Student: The target is an ArsR family transcriptional regulator from Enterococcus: MIYWRSIMNVDGNIVSYMQDIFELLSCKTRLKIVLALNDRERSVNQLKSYLKISQSGISHQLAILRKHHLVSFRKNGRTRIYTLSDEHIEDMIRLLTIHAKE

The starting minibinder is: SDDDDEDTIEKIAKLVKLMAILAKIIAAYYKKKASEEEKDKLLKKFEELVKKASGEDKKKLDKLVELAAILIKYVEKIASS

Backbone model:
């Protein structure tokens, strides 16, 4: 109930970043990538195969997502294995999915 | 199936677009050179709308606030690191 006052009292820089994140996720391709990574960690090749999007398209969107701290990767040899950046992003995606099905 | 996944994705995309609109409204209030009196008046009006909301309207507002609260915690974590 008081969450709204907390949101309205948030620093303007934080609010501007929130706007950027939601606008980023309003792109269907980026949303599909984030949903696929919420299911499991994946390489660019695995995302390409799963989503049937070009490798350059996947890499471009991952770079944008990483710049805004939505995804991260670890190296396994020459391969980058991508995940969502932390549990708060995972929680947000889970709640979005639950509420979409209501 | 692929059809069910695409339908779910479309519903999530609609929620994300609503959250983007909400974030724009919040950002506009912080950028506007409104007096503190005007800002307090708008916040009180929004609180009254939340208190008066019932049924589906209240559910939608509560869901949007819950999602925004999670995102705020995430942004605060990044800013503190």
């Amino acid at each position: 109930m008081i969450y709204w006052r907390s949101i309205m009292n948030v620093d303007g820089n934080i609010v501007s970043y929130m706007q950027d994140i939601f606008e980023l996720l309003s792109c269907k391709t980026r949303l599909k990538i984030v949903l696929a990574l919420n299911d499991r960690e994946r390489s660019v090749n695995q995302l390409k195969s799963y989503l049937k999007i070009s490798q350059s398209g996947i890499s471009h969107q991952l770079a944008i997502l990483r710049k805004h701290h939505l995804v991260s990767f670890r190296k396994n040899g020459r391969t980058r294995i991508y995940t969502l950046s932390d549990e708060h992003i995972e929680d947000m995606i889970r709640l979005l999915t639950i509420h979409a099905k209501e | 199936s692929d059809d069910d996944d695409e339908d779910t994705i479309e519903k999530i995309a609609k929620l994300v677009k609503l959250m983007a609109i909400l974030a724009k409204i919040i950002a506009a209030y912080y950028k506007k050179k409104a007096s503190e009196e005007e800002k307090d008046k708008l916040l009180k009006k929004f609180e009254e709308l939340v208190k008066k909301a019932s049924g589906e309207d209240k559910k939608k507002l509560d869901k949007l606030v819950e999602l925004a609260a999670i995102l705020i915690k995430y942004v605060e974590k990044i800013a503190s690191s």

Tutor: All structures and binding effects here come from prediction, not from laboratory measurement.

Student: The first design is K11->N/L15->K/F46->V/L71->Q. On the target, K11 touches A100, L15 touches L96, H99 and A100, F46 meets W4, and L71 contacts M18, I21, F22 and M92. True or false: predicted binding weakens.

Tutor: True, and no reliable bound arrangement emerges. Polar groups at 15 and 71 probably suit their greasy surroundings poorly, though no substitution is isolated. The starting binder remains the template, the best design so far, on which the next is built.

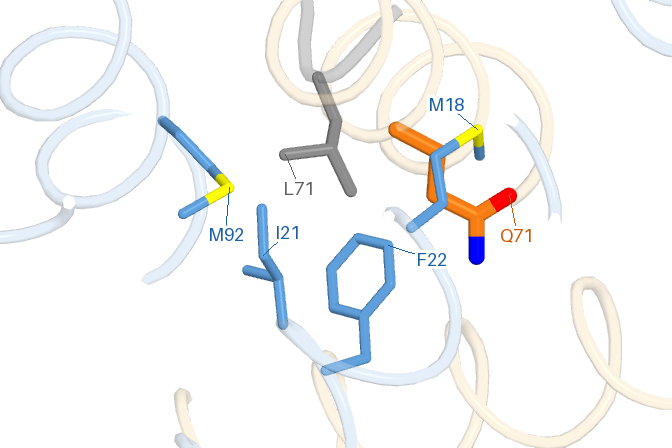
L71->Q, overlaid on the earlier pose, near target M18, I21, F22 and M92, with the old side chain gray, the new orange and target residues blue. The close-ups each come from a single predicted structure, whose polar contacts are dashed; the text goes by what most predictions agree on, which may be fewer bonds.

Student: What verdict would you give E10->P/I12->F/L43->K/A68->V? E10 forms a salt bridge with target K28, I12 nestles among target L31, L35, L96 and T97, and L43 and A68 touch target M8 and I7 respectively.

Tutor: Unfavourable; predicted binding goes down, and the pose is uncertain. Proline may disrupt the first helix, or phenylalanine may crowd its site. The template stays.

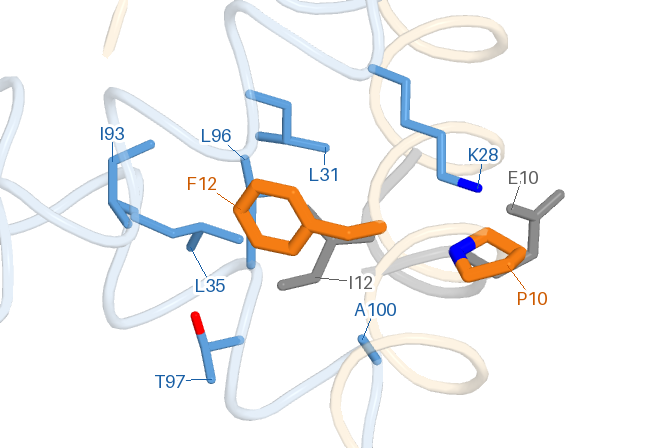
I12->F and E10->P near target K28, L31, L35 and L96.

Student: Which direction does affinity move with T8->A/Y30->L/L67->K/I78->K? On the target, T8 touches K101, Y30 hydrogen-bonds to the backbone from M8 to V10, L67 contacts M92, L95 and L96, and I78 meets H69.

Tutor: Downward in the prediction, again without a trustworthy pose, so these are dropped. A lysine at 67, facing hydrophobic residues, is one plausible cause.

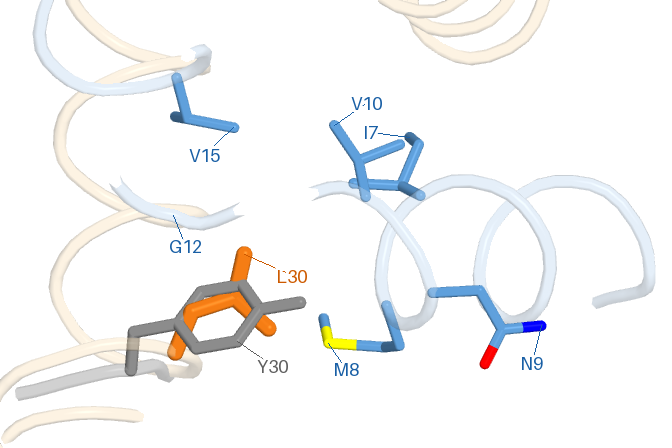
Y30->L near target M8, N9, V10 and V15.

Student: Binder A20 rests against target F22. Does A20->K impair binding?

Tutor: No; predicted binding is left intact. The lysine forms a salt bridge with target E23, but the F22 contact and a few others fade, perhaps cancelling any benefit. The template keeps alanine.

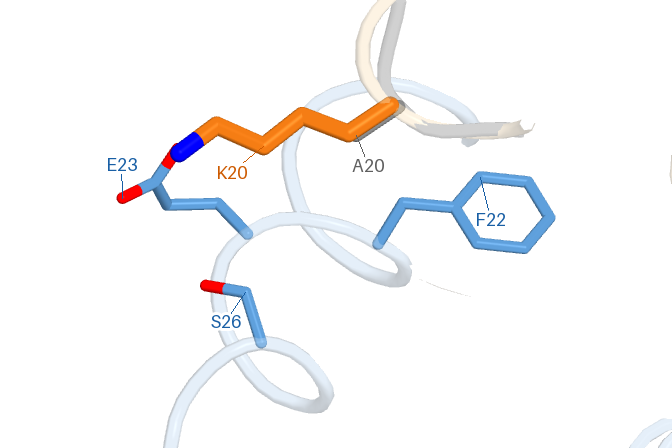
A20->K near target F22, E23 and S26.

Student: Take Y30->L/I78->K alone. Besides its backbone bonds, Y30 leans on target M8, V10, G12 and V15, while I78 touches target H69. True or false: this makes a weaker binder.

Tutor: False; computed binding barely shifts, and the template stands. L30 keeps target G12 and V15 without the hydrogen bonds, and K78 only grazes the target. The earlier loss therefore seems to involve T8->A or L67->K.

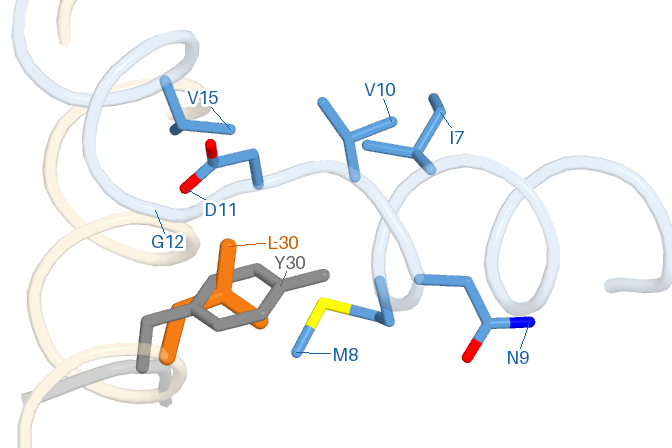
Y30->L near target M8, V10, G12 and V15.

Student: What is your verdict on A27->D/K44->Q/A69->E/I70->L? A27 skims target V15 and Q19, K44 has no lasting contact, A69 brushes target I7, and I70 lies against target H88, M92 and L95.

Tutor: Neutral; modelled binding is flat, so none is kept. D27 reaches target S16 and Q19, E69 grazes target Y3, Q44 stays away, and L70 loses steady contact. The gains and losses may offset each other.

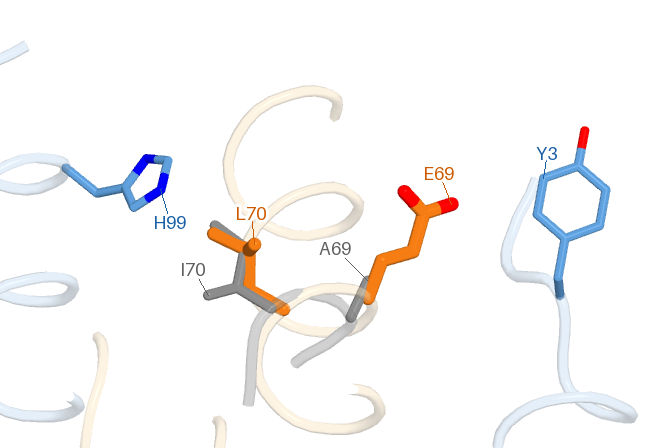
I70->L and A69->E near target Y3 and H99, with the old binder overlaid on the new pose.

Student: K58 brushes target M1, and K77 pairs with target D86. Where does affinity go with K58->R/K77->Y?

Tutor: Nowhere; the prediction stays put, as does the template. R58 makes no stable contact, while Y77 trades the salt bridge for contact with target H88, apparently an even exchange.

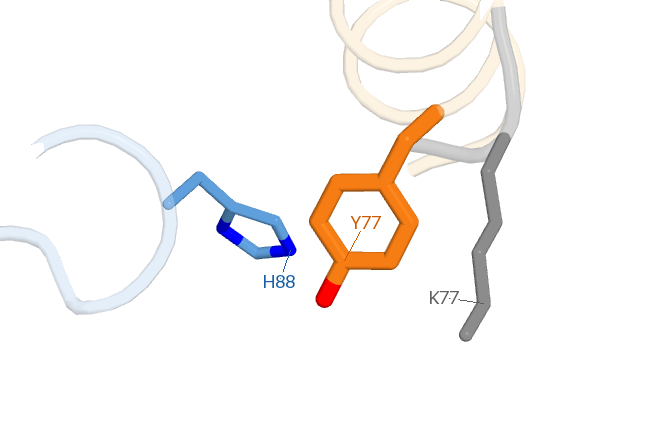
K77->Y beside target H88, with the old binder overlaid on the new pose.

Student: Binder I26 sits among target W4, I7, M8 and V15. Does I26->L impair binding?

Tutor: No; expected binding holds level. Leucine loses W4 but keeps the others, suggesting that either hydrophobic shape serves. The template retains isoleucine.

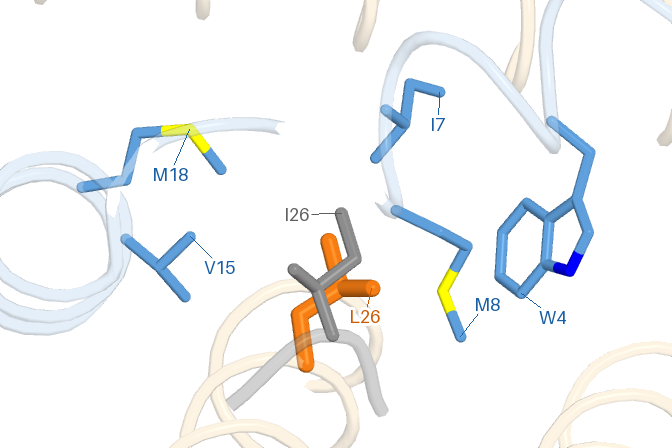
I26->L among target W4, I7, M8 and V15.

Student: Next is Y30->F/Y74->W. Y30 bonds to the target backbone from M8 to V10. Y74 touches target I21, H69, D86, H88 and I89, hydrogen-bonding to H69 and S85. True or false: binding weakens.

Tutor: False; predicted binding hardly changes, so the template stays. F30 lies along target M8, N9 and V10, and W74 spreads to target Y17 and L70. Both lose their hydrogen bonds, which seem dispensable or compensated by packing.

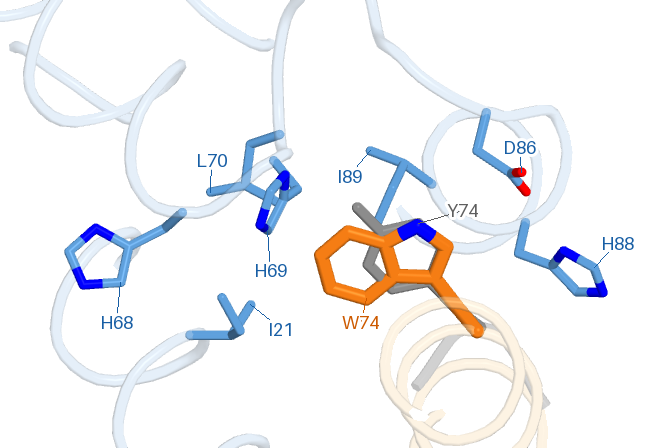
Y74->W near target I21, H69, L70 and H88.

Student: Binder K63 touches target H99 and forms a salt bridge with E102. What verdict does K63->Y get?

Tutor: Neutral; computed binding is flat, and it is not adopted. Tyrosine keeps H99 and gives up the charge pair, which may be worth little at the target's exposed tail.

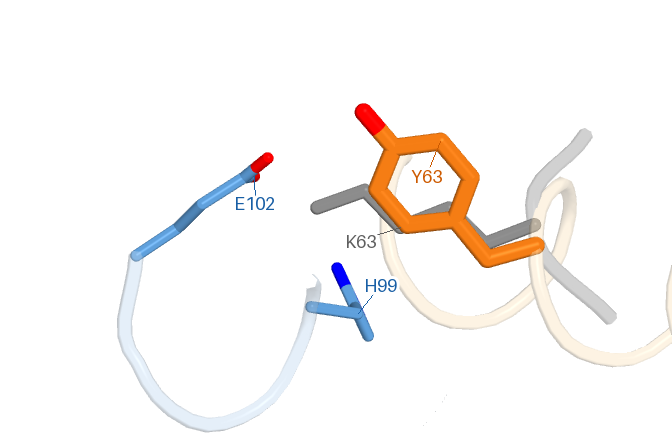
K63->Y near target H99 and E102.

Student: Which way does affinity move with V16->A/A23->S/F46->M/Y74->E? On the target, V16 contacts F22, L25, S26 and L96, A23 touches Q19, F46 meets W4, and Y74 spans the patch around I21, H69 and H88.

Tutor: Upward, by prediction, and this becomes the template. A16 keeps target L25 and S26, S23 adds target M18, and M46 still meets W4. Binder A13 and K17 now reach target S26, and K17 pairs with target E23, so the smaller residue at 16 may let the helix settle closer. E74 sits near the like-charged target D91, hardly an obvious benefit. No substitution can take the credit alone.

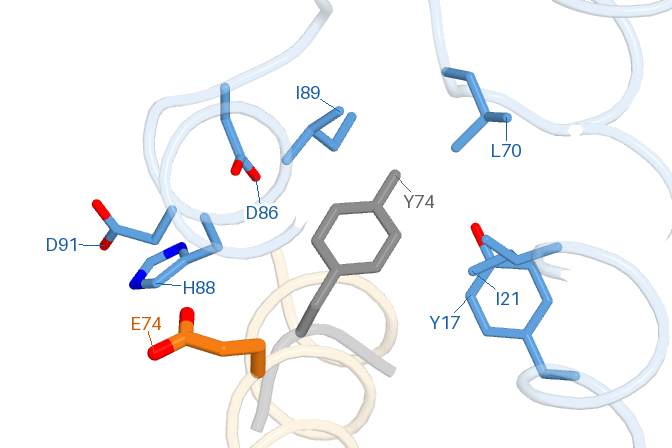
Y74->E near target I21, D86, H88 and D91.

Student: In this template, T8 grazes target K101 and L67 touches target H99. Does T8->Y/L67->F impair binding?

Tutor: Yes, predicted binding is impaired, and both are discarded. Yet Y8 hydrogen-bonds to the backbone of target T97, and F67 adds target L95 and L96. Binder K11 loses target A100, so the rings may disturb the fit, but the contacts give no clear explanation.

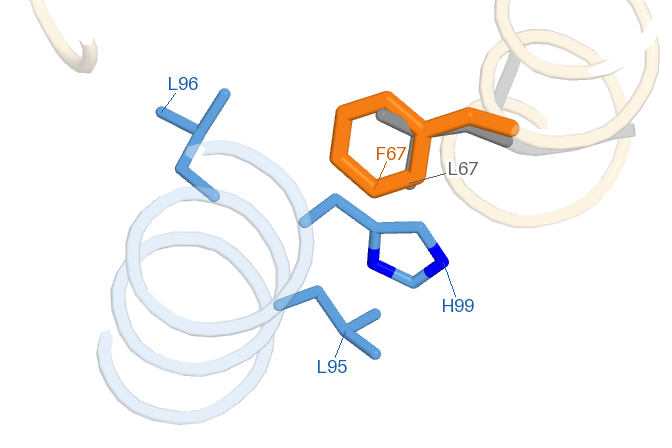
L67->F near target L95, L96 and H99.

Student: Binder L71 now lies against target F22, M92 and L95. True or false: L71->R makes a weaker binder.

Tutor: True; it is predicted to be far weaker, so leucine stays. Arginine leaves that hydrophobic cluster and forms a salt bridge with target D91, probably poor compensation for the lost packing. That also fits the decline in the design containing L71->Q.

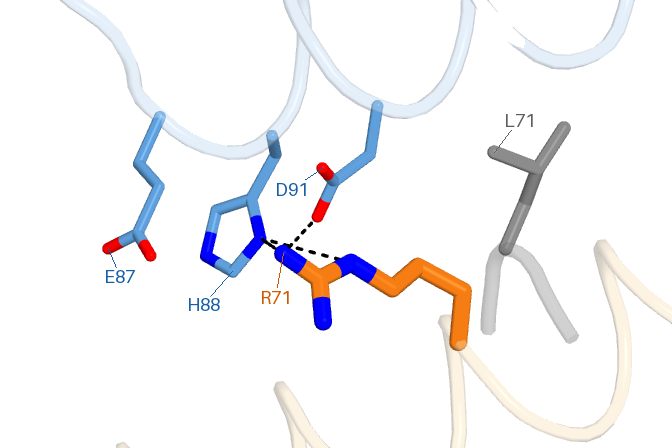
L71->R near target E87, H88 and D91, with the old binder overlaid on the new pose.

Student: Binder K39 has no steady partner, and E76 touches target I14. What verdict would you give K39->F/E76->A?

Tutor: Favourable; modelled binding goes up, and both enter the template. F39 meets target M1 and W4, while A76 only skims I14. Covering the tryptophan with a ring could help, as could removing a charge beside isoleucine, but their shares are unknown.

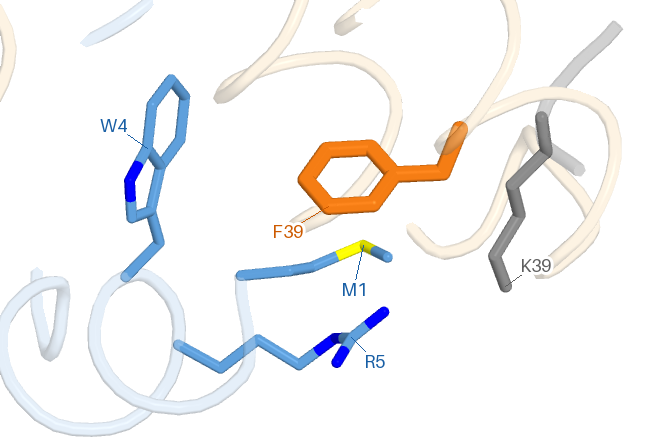
K39->F near target M1, W4 and R5, with the old binder overlaid on the new pose.

Student: Binder Y29 now touches and hydrogen-bonds to target R5. Which direction does affinity take with Y29->S?

Tutor: Neither; it is predicted to stay put. Serine merely brushes target M8, so the R5 bond seems to add little, or small gains elsewhere offset it. The template keeps tyrosine.

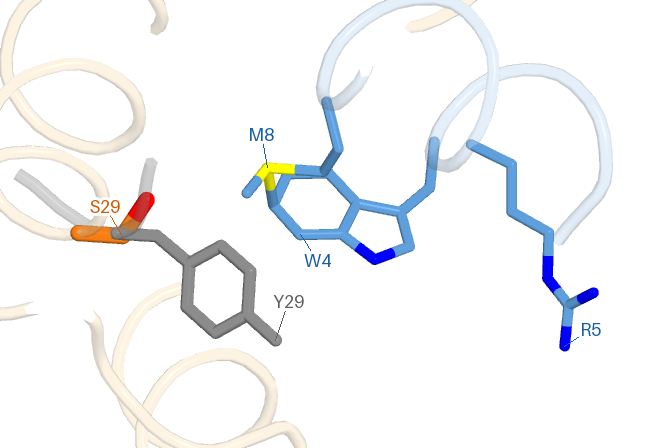
Y29->S near target W4, R5 and M8.

Student: Does A20->L/K31->F/D62->P/E74->A impair binding? A20 touches target F22 and E23, K31 skims target G12 and S16, D62 has no lasting contact, and E74 is near target D91.

Tutor: Yes, predicted binding is greatly impaired, and the template stands. L20 shifts from F22 to target Q19, and binder K17 loses its salt bridge with E23. F31 and A74 hardly reach the target, and P62 stays clear. Leucine may crowd the interface, though lysine was tolerated at 20 earlier, or proline may distort the third helix. Removing the like charge at 74 does not rescue the combination.

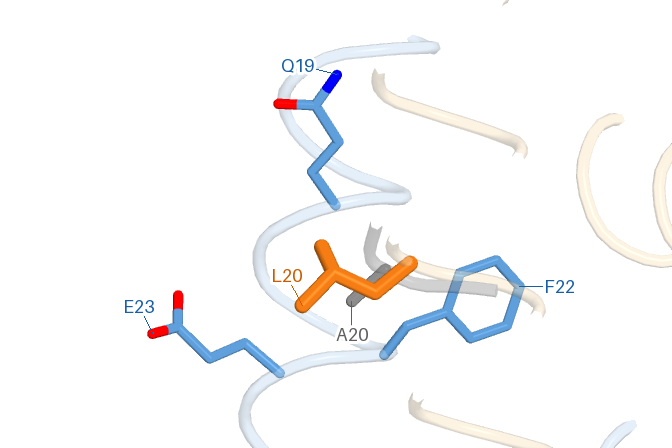
A20->L near target Q19, F22 and E23.

Student: Binder Y30 now bonds to the backbone of target V10 and touches V10, D11 and G12. True or false: Y30->L alone makes a weaker binder.

Tutor: False; it is predicted to be far stronger and becomes the template. Leucine contacts target M8, G12 and V15, while binder A27 gains target S16, and binder E66 and A69 gain target Y3. A compact hydrophobic side chain may seat this region better. The same substitution was neutral alongside I78->K in the starting binder, so its value seems to depend on the surrounding sequence.

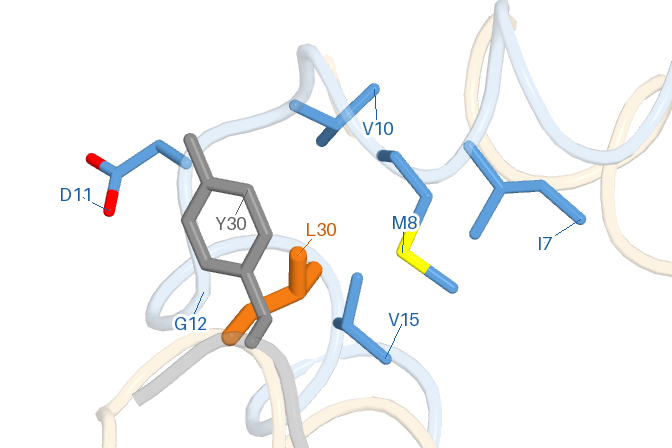
Y30->L near target M8, V10, G12 and V15.

Student: Which design is best overall?

Tutor: That last one, which carries V16->A/A23->S/Y30->L/K39->F/F46->M/Y74->E/E76->A. It has a confidently modelled interface and far better predicted binding than the start. Its sequence is: SDDDDEDTIEKIAKLAKLMAILSKIIAAYLKKKASEEEFDKLLKKMEELVKKASGEDKKKLDKLVELAAILIKEVAKIASS

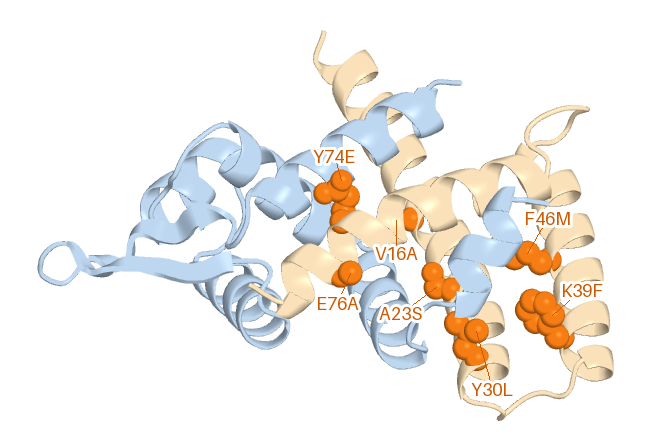
The final complex, with the target pale blue, the binder pale orange and side chains that differ from the start as orange spheres.

Student: What does this target want from a binder?

Tutor: The predictions favor hydrophobic packing of the right size. The clearest evidence is for leucine at binder 71, against target F22, M92 and L95, and, in the final setting, leucine at 30, against target M8, G12 and V15. Binder I26 and F39 cover target W4 and its neighbours, I12 and L15 meet the region around target A100, and I72 and V75 contact target M18, though most of these are not tested singly. Small residues at binder 16 and 76 accompany gains, but only in combinations.

The predictions argue against a charge at 71, and less firmly against large rings at 8 and 67 together or prolines within helices. Peripheral salt bridges and hydrogen bonds look largely exchangeable, and are not worth gaining at the cost of central hydrophobic contacts.